# Side-chain preferences at the interface of a minibinder with a HepT-like protein

Target, a bacterial HepT-like domain-containing protein: MDNKLEAKIANEVSRIDKLLNDSGLLFEVCAAREPDFIEISAAALTLHSFYNGLENIILLIVKNIDGAVEQDSQWHKFLFEQAFKANAKRTALFRADLKEALESYLYFRHFVRHSYGSELDWDRLRPLVEKIREVWDATKADLNNFRQNN

Starting minibinder, 81 residues: NSEMEKLFKELVFELMRAMDSRSEFESEEEFREKLIELLLRYAPRLEELLKKMEDPAEREYYEKYLGFIKKLVKFVLSSSQ

The binder laid its first and third helices against a largely helical site. Target residues Leu26, Ile38, Ala42 and Leu45 offered a nonpolar surface, bordered by Asp36 and Glu39 on one side and His48 and Arg109 on another. All structures and binding outcomes described here were computed, not measured.

Each variant was compared with the parent sequence, meaning the best design at that point. Three-letter names denote target residues unless marked as the binder's.

## The helices over Ile38 and Leu45

The first variant changed tyrosine 65 to tryptophan and isoleucine 69 to aspartate. The tyrosine had rested on Leu26, Ile38, Glu39 and Ala42, and the isoleucine on Leu45. Predicted binding was essentially unchanged. Tryptophan kept those partners and added Leu25, perhaps offsetting the cost of a charge beside Leu45.

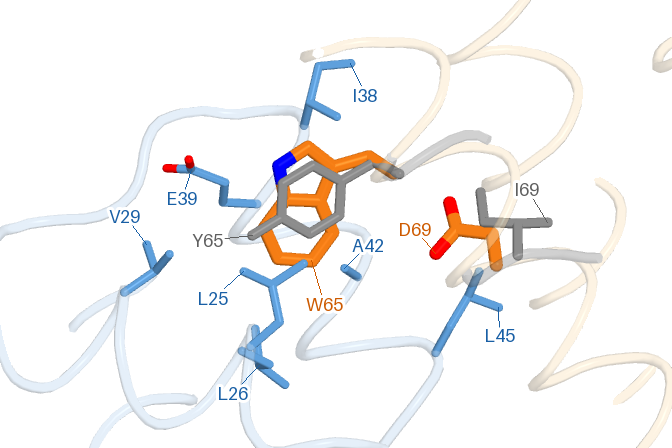
Tyrosine 65 to tryptophan and isoleucine 69 to aspartate near Leu26, Ile38 and Leu45, with old side chains gray, new ones orange and target residues blue. Only one of the repeated predictions is pictured each time, with dashes for its possible hydrogen bonds; only those that persist from model to model count as bonds in the text.

Arginine 17 to threonine, at a position without a stable contact, was paired with tyrosine 62 to phenylalanine, next to Ile38. The prediction hardly moved. Phenylalanine still met Ile38, suggesting that the hydroxyl was dispensable.

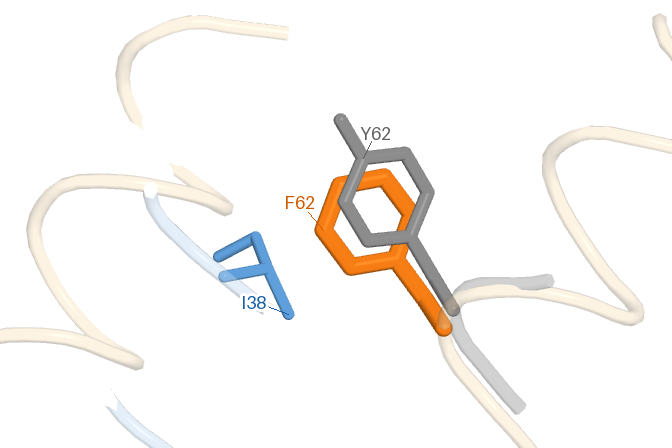
Tyrosine 62 to phenylalanine beside Ile38.

Glutamate 5 to arginine came with phenylalanine 68 to serine. The glutamate had grazed Phe37 and Ile38, while the ring had covered Ser23, Leu26 and Ala42. Predicted binding was much weaker. Arginine reached Phe37, but serine made no lasting contact, probably leaving a nonpolar patch uncovered.

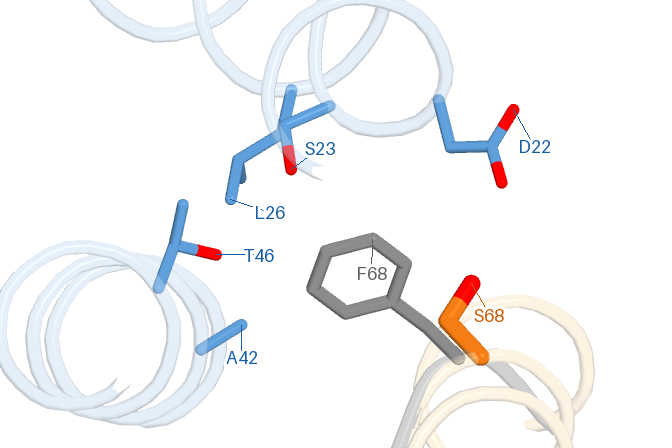
Phenylalanine 68 to serine near Ser23, Leu26 and Ala42.

One variant combined phenylalanine 13 to tyrosine, methionine 16 to isoleucine, arginine 17 to lysine and serine 23 to threonine. Phenylalanine had touched Gly117 and Leu120; methionine, Ala44, Leu45, His48 and Val112; and serine, Gln71 and Trp75. The set was predicted to be neutral. Tyrosine and isoleucine both found Tyr116, isoleucine retained Leu45 and Val112, and threonine retained Trp75, so similar chemistry apparently sufficed.

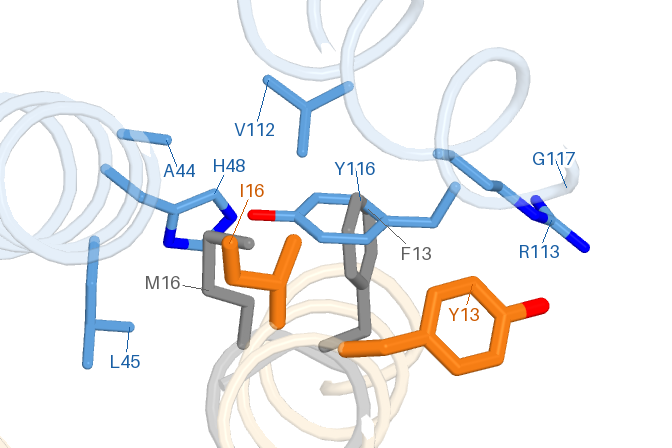
Methionine 16 to isoleucine and phenylalanine 13 to tyrosine near Leu45, Val112 and Tyr116.

Leucine 15 to phenylalanine, over Leu45, accompanied serine 78 to threonine, at a hydrogen bond to Arg15. The pair was predicted to impair binding. Threonine preserved the bond, but phenylalanine only brushed Leu45, pointing to poorer nonpolar fit.

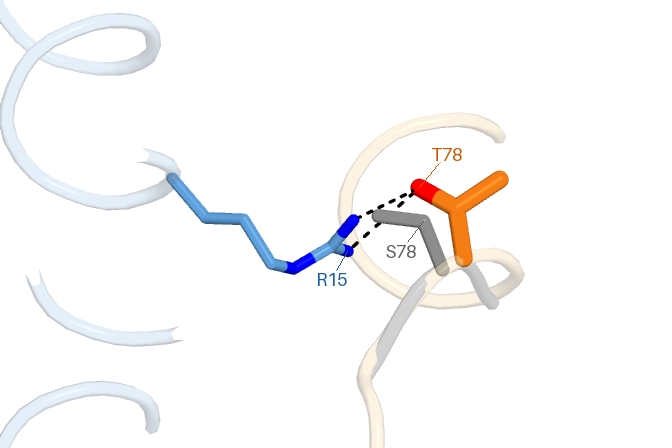
Serine 78 to threonine beside Arg15.

## Ser41 and the flanking polar contacts

Valine 12 to arginine and serine 80 to arginine replaced a contact with Ser41 and hydrogen bonds to Asn11 and Glu12, respectively. Predicted binding weakened. The binder's Arg12 reached Ser41, Leu45 and Leu120, but its Phe8 lost Ile38 and Ser41, possibly through crowding. Both bonds at position 80 also disappeared.

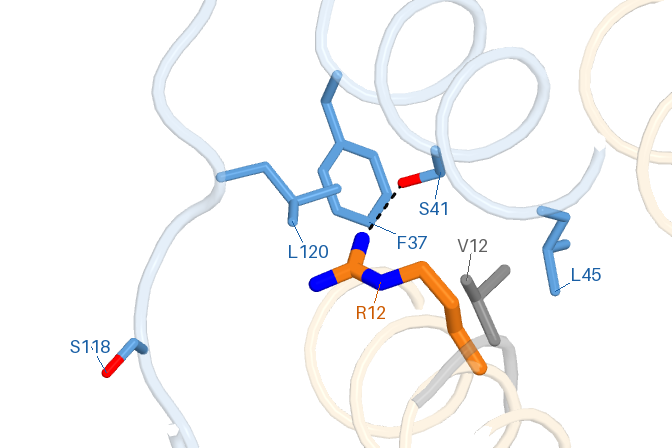
Valine 12 to arginine near Ser41, Leu45 and Leu120.

Valine 12 to alanine, again at Ser41, was tried with leucine 72 to threonine, at Leu45. This variant was predicted to bind more weakly. Threonine still touched Leu45, whereas alanine scarcely reached the target. Valine may have been the size that suited this space.

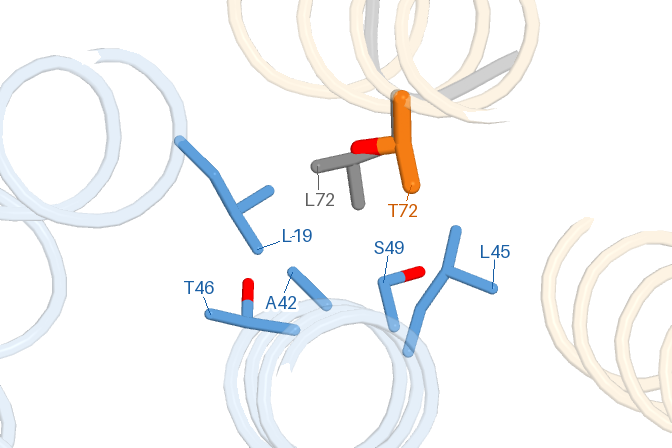
Leucine 72 to threonine near Leu19, Leu45 and Thr46.

Glutamate 5 to leucine was joined by aspartate 20 to alanine. The glutamate had been marginal, while the aspartate had hydrogen-bonded to His48 and formed a salt bridge with Arg109. Predicted binding stayed level. Leucine met Ile38, alanine met Arg113, and the backbone of the binder's Met19 bonded to Arg109, so the salt bridge appeared replaceable.

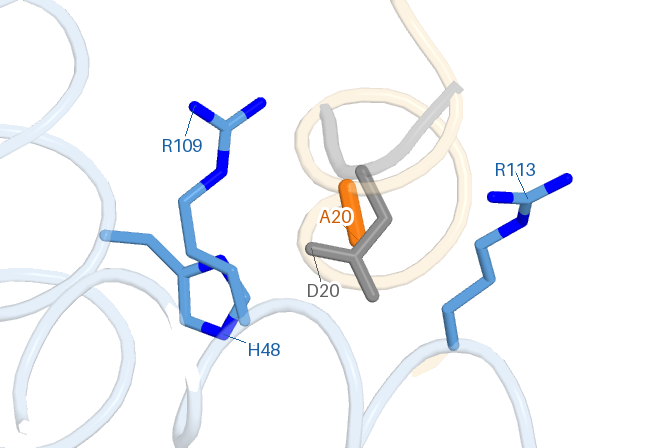
Aspartate 20 to alanine near His48, Arg109 and Arg113, with the old binder overlaid on the new pose.

The next substitutions were phenylalanine 8 to proline, phenylalanine 13 to aspartate, valine 76 to leucine and glutamine 81 to lysine. The first ring had contacted Ile38 and Ser41, and the second Gly117 and Leu120; valine had skimmed Arg15 and Ser49, and glutamine had bonded to Asn56. Together they were predicted to impair binding severely. Leucine engaged Ser49 and Asn52, but the other three positions disengaged. Proline may also have distorted the helix.

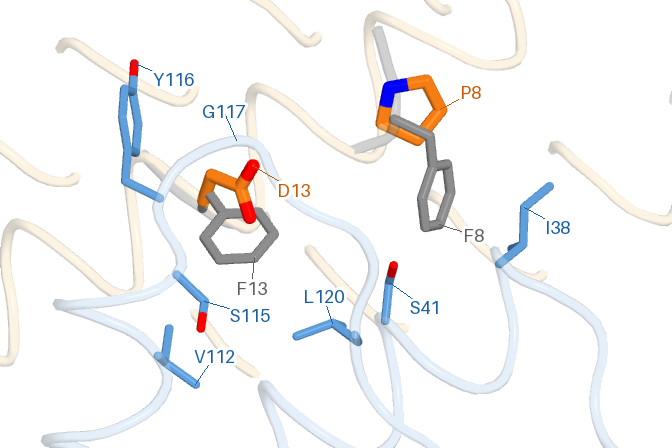
Phenylalanine 13 to aspartate and phenylalanine 8 to proline near Ile38, Ser41, Gly117 and Leu120.

Lysine 9 to aspartate was combined with tyrosine 61 to lysine. The original lysine had touched Phe37 and bonded to the Gly117 backbone; the tyrosine had bonded to Asp36 and Glu39 and leaned on Ile38. Little changed in predicted binding. Aspartate stayed against Phe37 and Gly117, and the new lysine formed a salt bridge with Asp36, a gain perhaps cancelled by nearby Arg33.

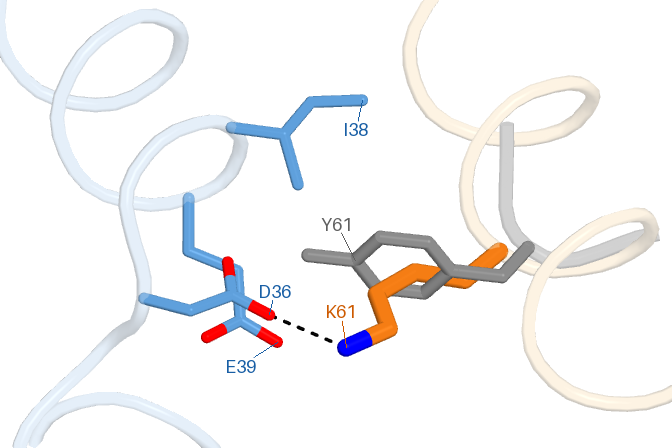
Tyrosine 61 to lysine near Asp36, Ile38 and Glu39.

## The surface around Leu26

Glutamate 5 to aspartate, at the fringe of Phe37 and Ile38, came with phenylalanine 68 to leucine, over Ser23, Leu26 and Ala42. The pair was predicted to improve binding and became the parent sequence. Aspartate settled against Phe37 and Ile38, leucine lay on Asp22 and Leu26, and the binder's Leu72 gained Leu19 and Thr46. A smaller but still nonpolar residue 68 may have let the helix seat more closely, although neither substitution was tested alone.

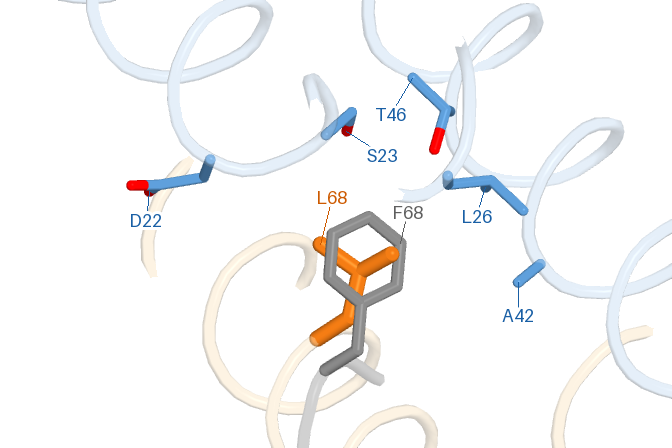
Phenylalanine 68 to leucine near Asp22, Ser23 and Leu26.

This parent received phenylalanine 13 to tryptophan, leucine 68 to lysine, leucine 72 to methionine and serine 80 to alanine. Those positions had contacted, in order, Leu120; Asp22 and Leu26; Leu19, Leu45 and Thr46; and Glu12. Predicted binding fell sharply. Tryptophan added Val112 and Ser115, but lysine abandoned Leu26 for hydrogen bonds to Asp22 and Ser23, methionine lost Leu19, and alanine kept only a backbone bond. Polar contacts probably could not replace the lost nonpolar packing.

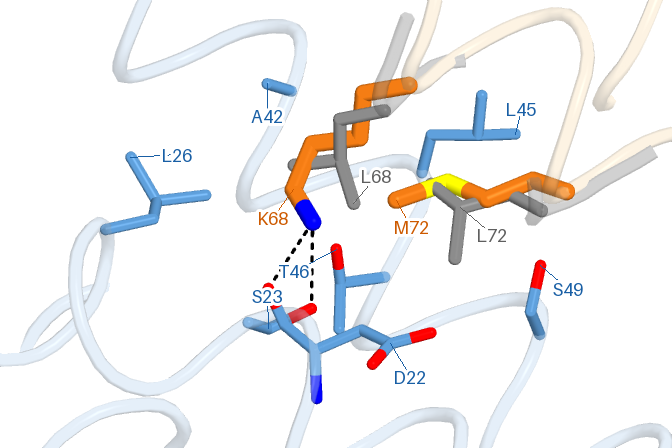
Leucine 72 to methionine and leucine 68 to lysine near Asp22, Ser23, Leu26 and Leu45.

## His48 and the neighbouring surfaces

Another variant carried arginine 17 to glutamine, methionine 19 to glutamine, aspartate 20 to asparagine and glutamine 81 to arginine. In the parent, arginine lay on Tyr116, methionine on Leu45 and His48, and aspartate on His48, Arg109 and Arg113; glutamine hardly reached Asn56 and Leu59. Predicted binding was stronger, and all four were carried into the new parent sequence. The binder's Gln17 hydrogen-bonded to the Val112 backbone, its Gln19 to Asn52, and its Asn20 to His48, Arg109 and Arg113. Its Arg81 bonded to Asn56 and lay against Leu59 and Trp75. Amides both donate and accept hydrogen bonds, which plausibly suited this polar edge, but the credit could not be divided.

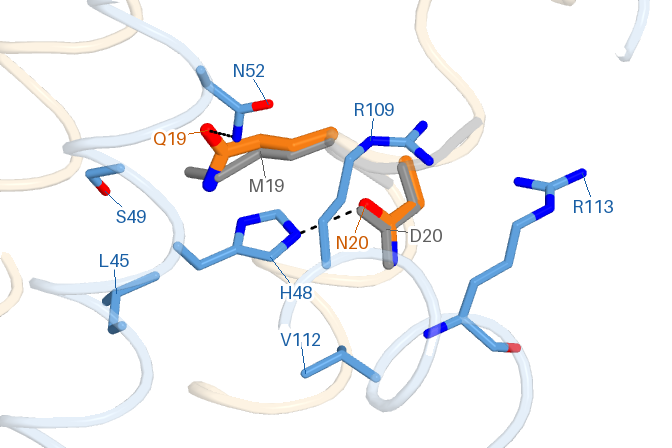
Aspartate 20 to asparagine and methionine 19 to glutamine near His48, Asn52, Arg109 and Arg113.

Lysine 9 to glutamate, phenylalanine 13 to arginine, glutamate 24 to methionine and serine 79 to arginine were introduced together. The old residues had, respectively, touched Phe37, grazed Ser118, formed a salt bridge with Arg113 and bonded to Asn56. Binding was predicted to be far weaker. The binder shifted: its Glu9 paired with Arg15, its Arg13 drifted toward Asp22, and positions 24 and 79 lost their partners. The rearranged charges may have favored a different placement.

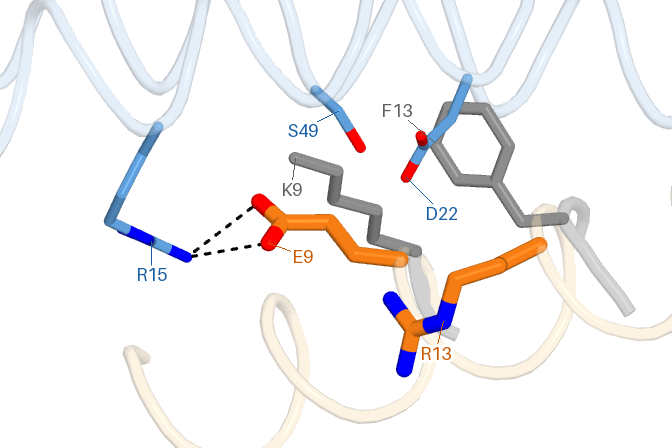
Lysine 9 to glutamate and phenylalanine 13 to arginine near Arg15 and Asp22, with the old binder overlaid on the new pose.

Leucine 15 to methionine, at Leu45, was paired with tyrosine 65 to lysine, where the ring spanned Leu26, Ile38 and Glu39. These substitutions were predicted to impair binding greatly. Lysine formed a salt bridge with Glu39 but lost Leu26, and methionine left Leu45. Again, charge seemed a poor exchange for nonpolar coverage.

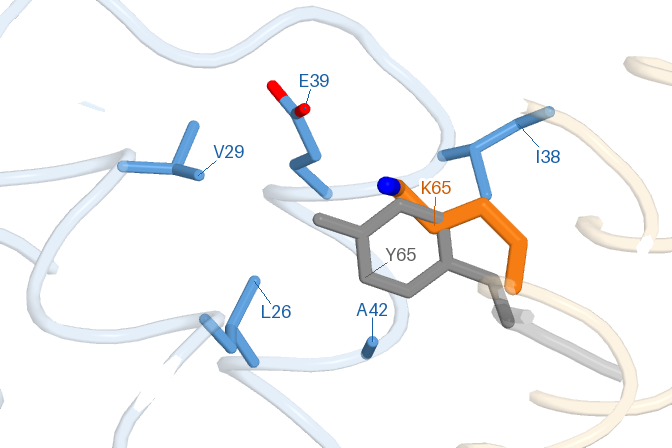
Tyrosine 65 to lysine near Leu26, Ile38 and Glu39.

Phenylalanine 13 to leucine, just within reach of Ser118, accompanied glutamine 19 to phenylalanine, beside His48 and Asn52. Predicted binding declined. Leucine touched Gly117, and the new ring lay on Leu45 and His48 but could not hydrogen-bond to Asn52. That loss may have contributed, along with lost contacts at binder positions 5 and 8.

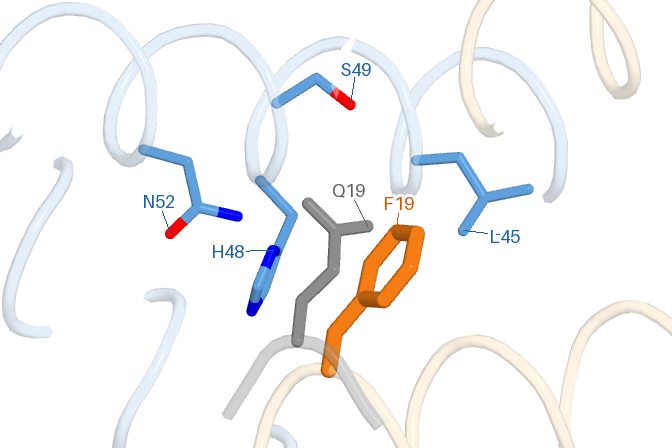
Glutamine 19 to phenylalanine near Leu45, His48 and Asn52.

Glutamine 17 to asparagine and asparagine 20 to aspartate altered the residues bonded to Val112, His48, Arg109 and Arg113. With them came tyrosine 61 to histidine and serine 80 to aspartate, at bonds to Asp36 and Glu12. The predicted effect was negligible. Position 17 lost its bond, but the binder's Asp20 held His48 and Arg109, histidine reproduced the tyrosine's contacts, and position 80 kept its backbone bond. Either asparagine or aspartate therefore seemed acceptable at position 20.

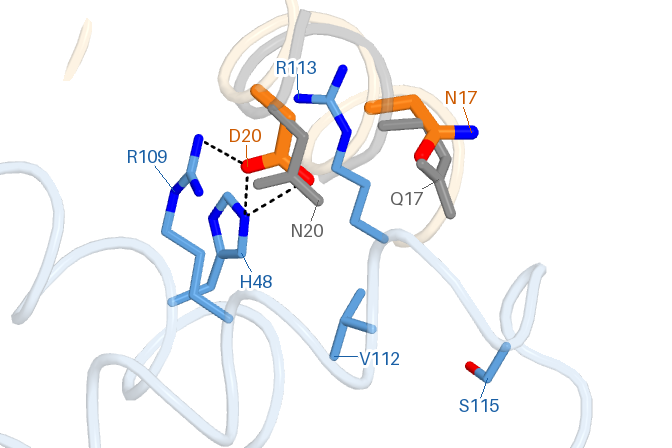
Asparagine 20 to aspartate and glutamine 17 to asparagine near His48, Arg109 and Val112.

Asparagine 20 to aspartate recurred with phenylalanine 8 to leucine, glutamine 17 to arginine and glutamine 19 to methionine. Besides the bonds around Arg109, these involved packing on Ile38 and Ser41 and bonds to Val112 and Asn52. The combination was predicted to impair binding. Aspartate paired with Arg109, and arginine returned to Tyr116, but the hydrogen bonds to His48, Val112 and Asn52 vanished, and leucine kept only Ile38. Thinning of the polar network was a plausible cause.

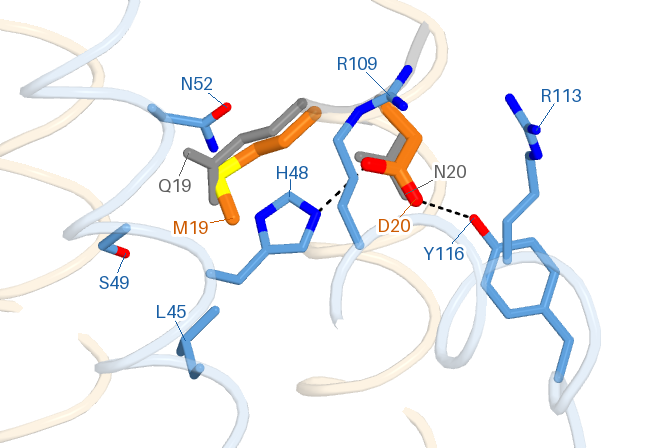
Asparagine 20 to aspartate and glutamine 19 to methionine near His48, Asn52 and Arg109.

Aspartate 5 to methionine, phenylalanine 13 to glutamine, glutamine 17 to arginine and tyrosine 61 to glutamine formed a further variant. The old residues had met, in order, Phe37 and Ile38; Ser118, faintly; Val112; and Asp36, Ile38 and Glu39. Predicted binding was markedly weaker. Methionine kept its partners, but arginine had none and both glutamines merely skirted the surface. Losses at positions 17 and 61 may have added up, though the contacts did not fully explain so large a drop.

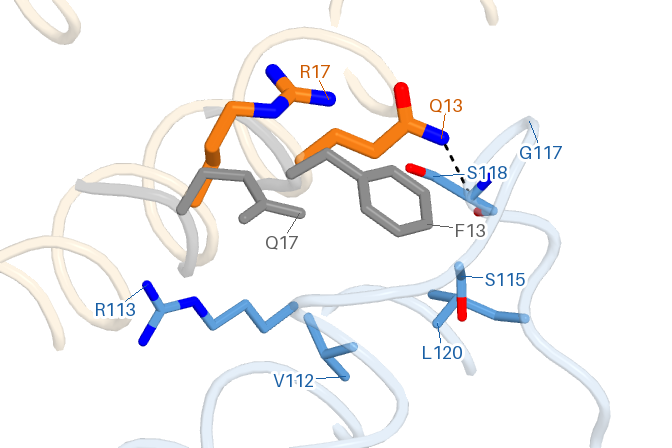
Phenylalanine 13 to glutamine and glutamine 17 to arginine near Val112, Gly117 and Ser118.

## What the target favored

The best design, whose interface was predicted with confidence, differed from the start by binder residues Asp5, Gln17, Gln19, Asn20, Leu68 and Arg81.

Final sequence: NSEMDKLFKELVFELMQAQNSRSEFESEEEFREKLIELLLRYAPRLEELLKKMEDPAEREYYEKYLGLIKKLVKFVLSSSR

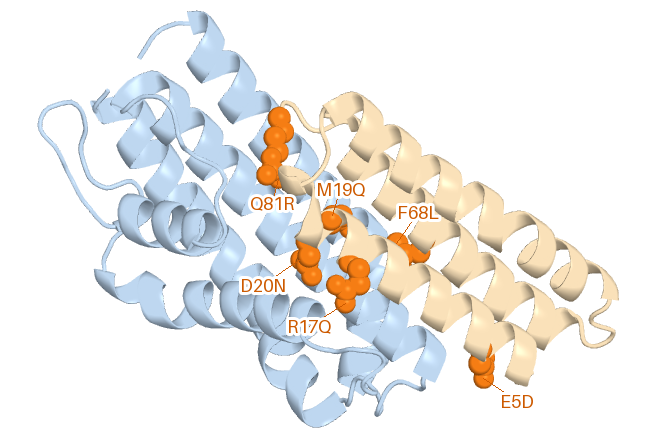
The final complex, with the target pale blue, the binder pale orange and side chains that differ from the start as orange spheres.

The predictions favored a closely fitted nonpolar centre. On the binder, this meant Phe8 and Val12 over the target's Ile38 and Ser41, leucines at 15 and 72 against Leu45, methionine or isoleucine at 16, and an aromatic residue at 65 with leucine at 68 covering Leu26. Around that centre they favored hydrogen bonding: glutamine at 19 for Asn52, asparagine or aspartate at 20 for His48 and Arg109, and, less certainly, glutamine at 17 for Val112 and arginine at 81 for Asn56. Position 61 accepted tyrosine, histidine or lysine, each able to engage Asp36.

Because substitutions always came in groups, the cautions were also inferences. The predictions disfavored serine or lysine at 68, lysine at 65, resizing residue 12, replacing the binder's Phe8 or Leu15, and straying from phenylalanine or tyrosine at 13. Above all, they argued against trading nonpolar coverage of the target's Leu26 for a salt bridge or hydrogen bond.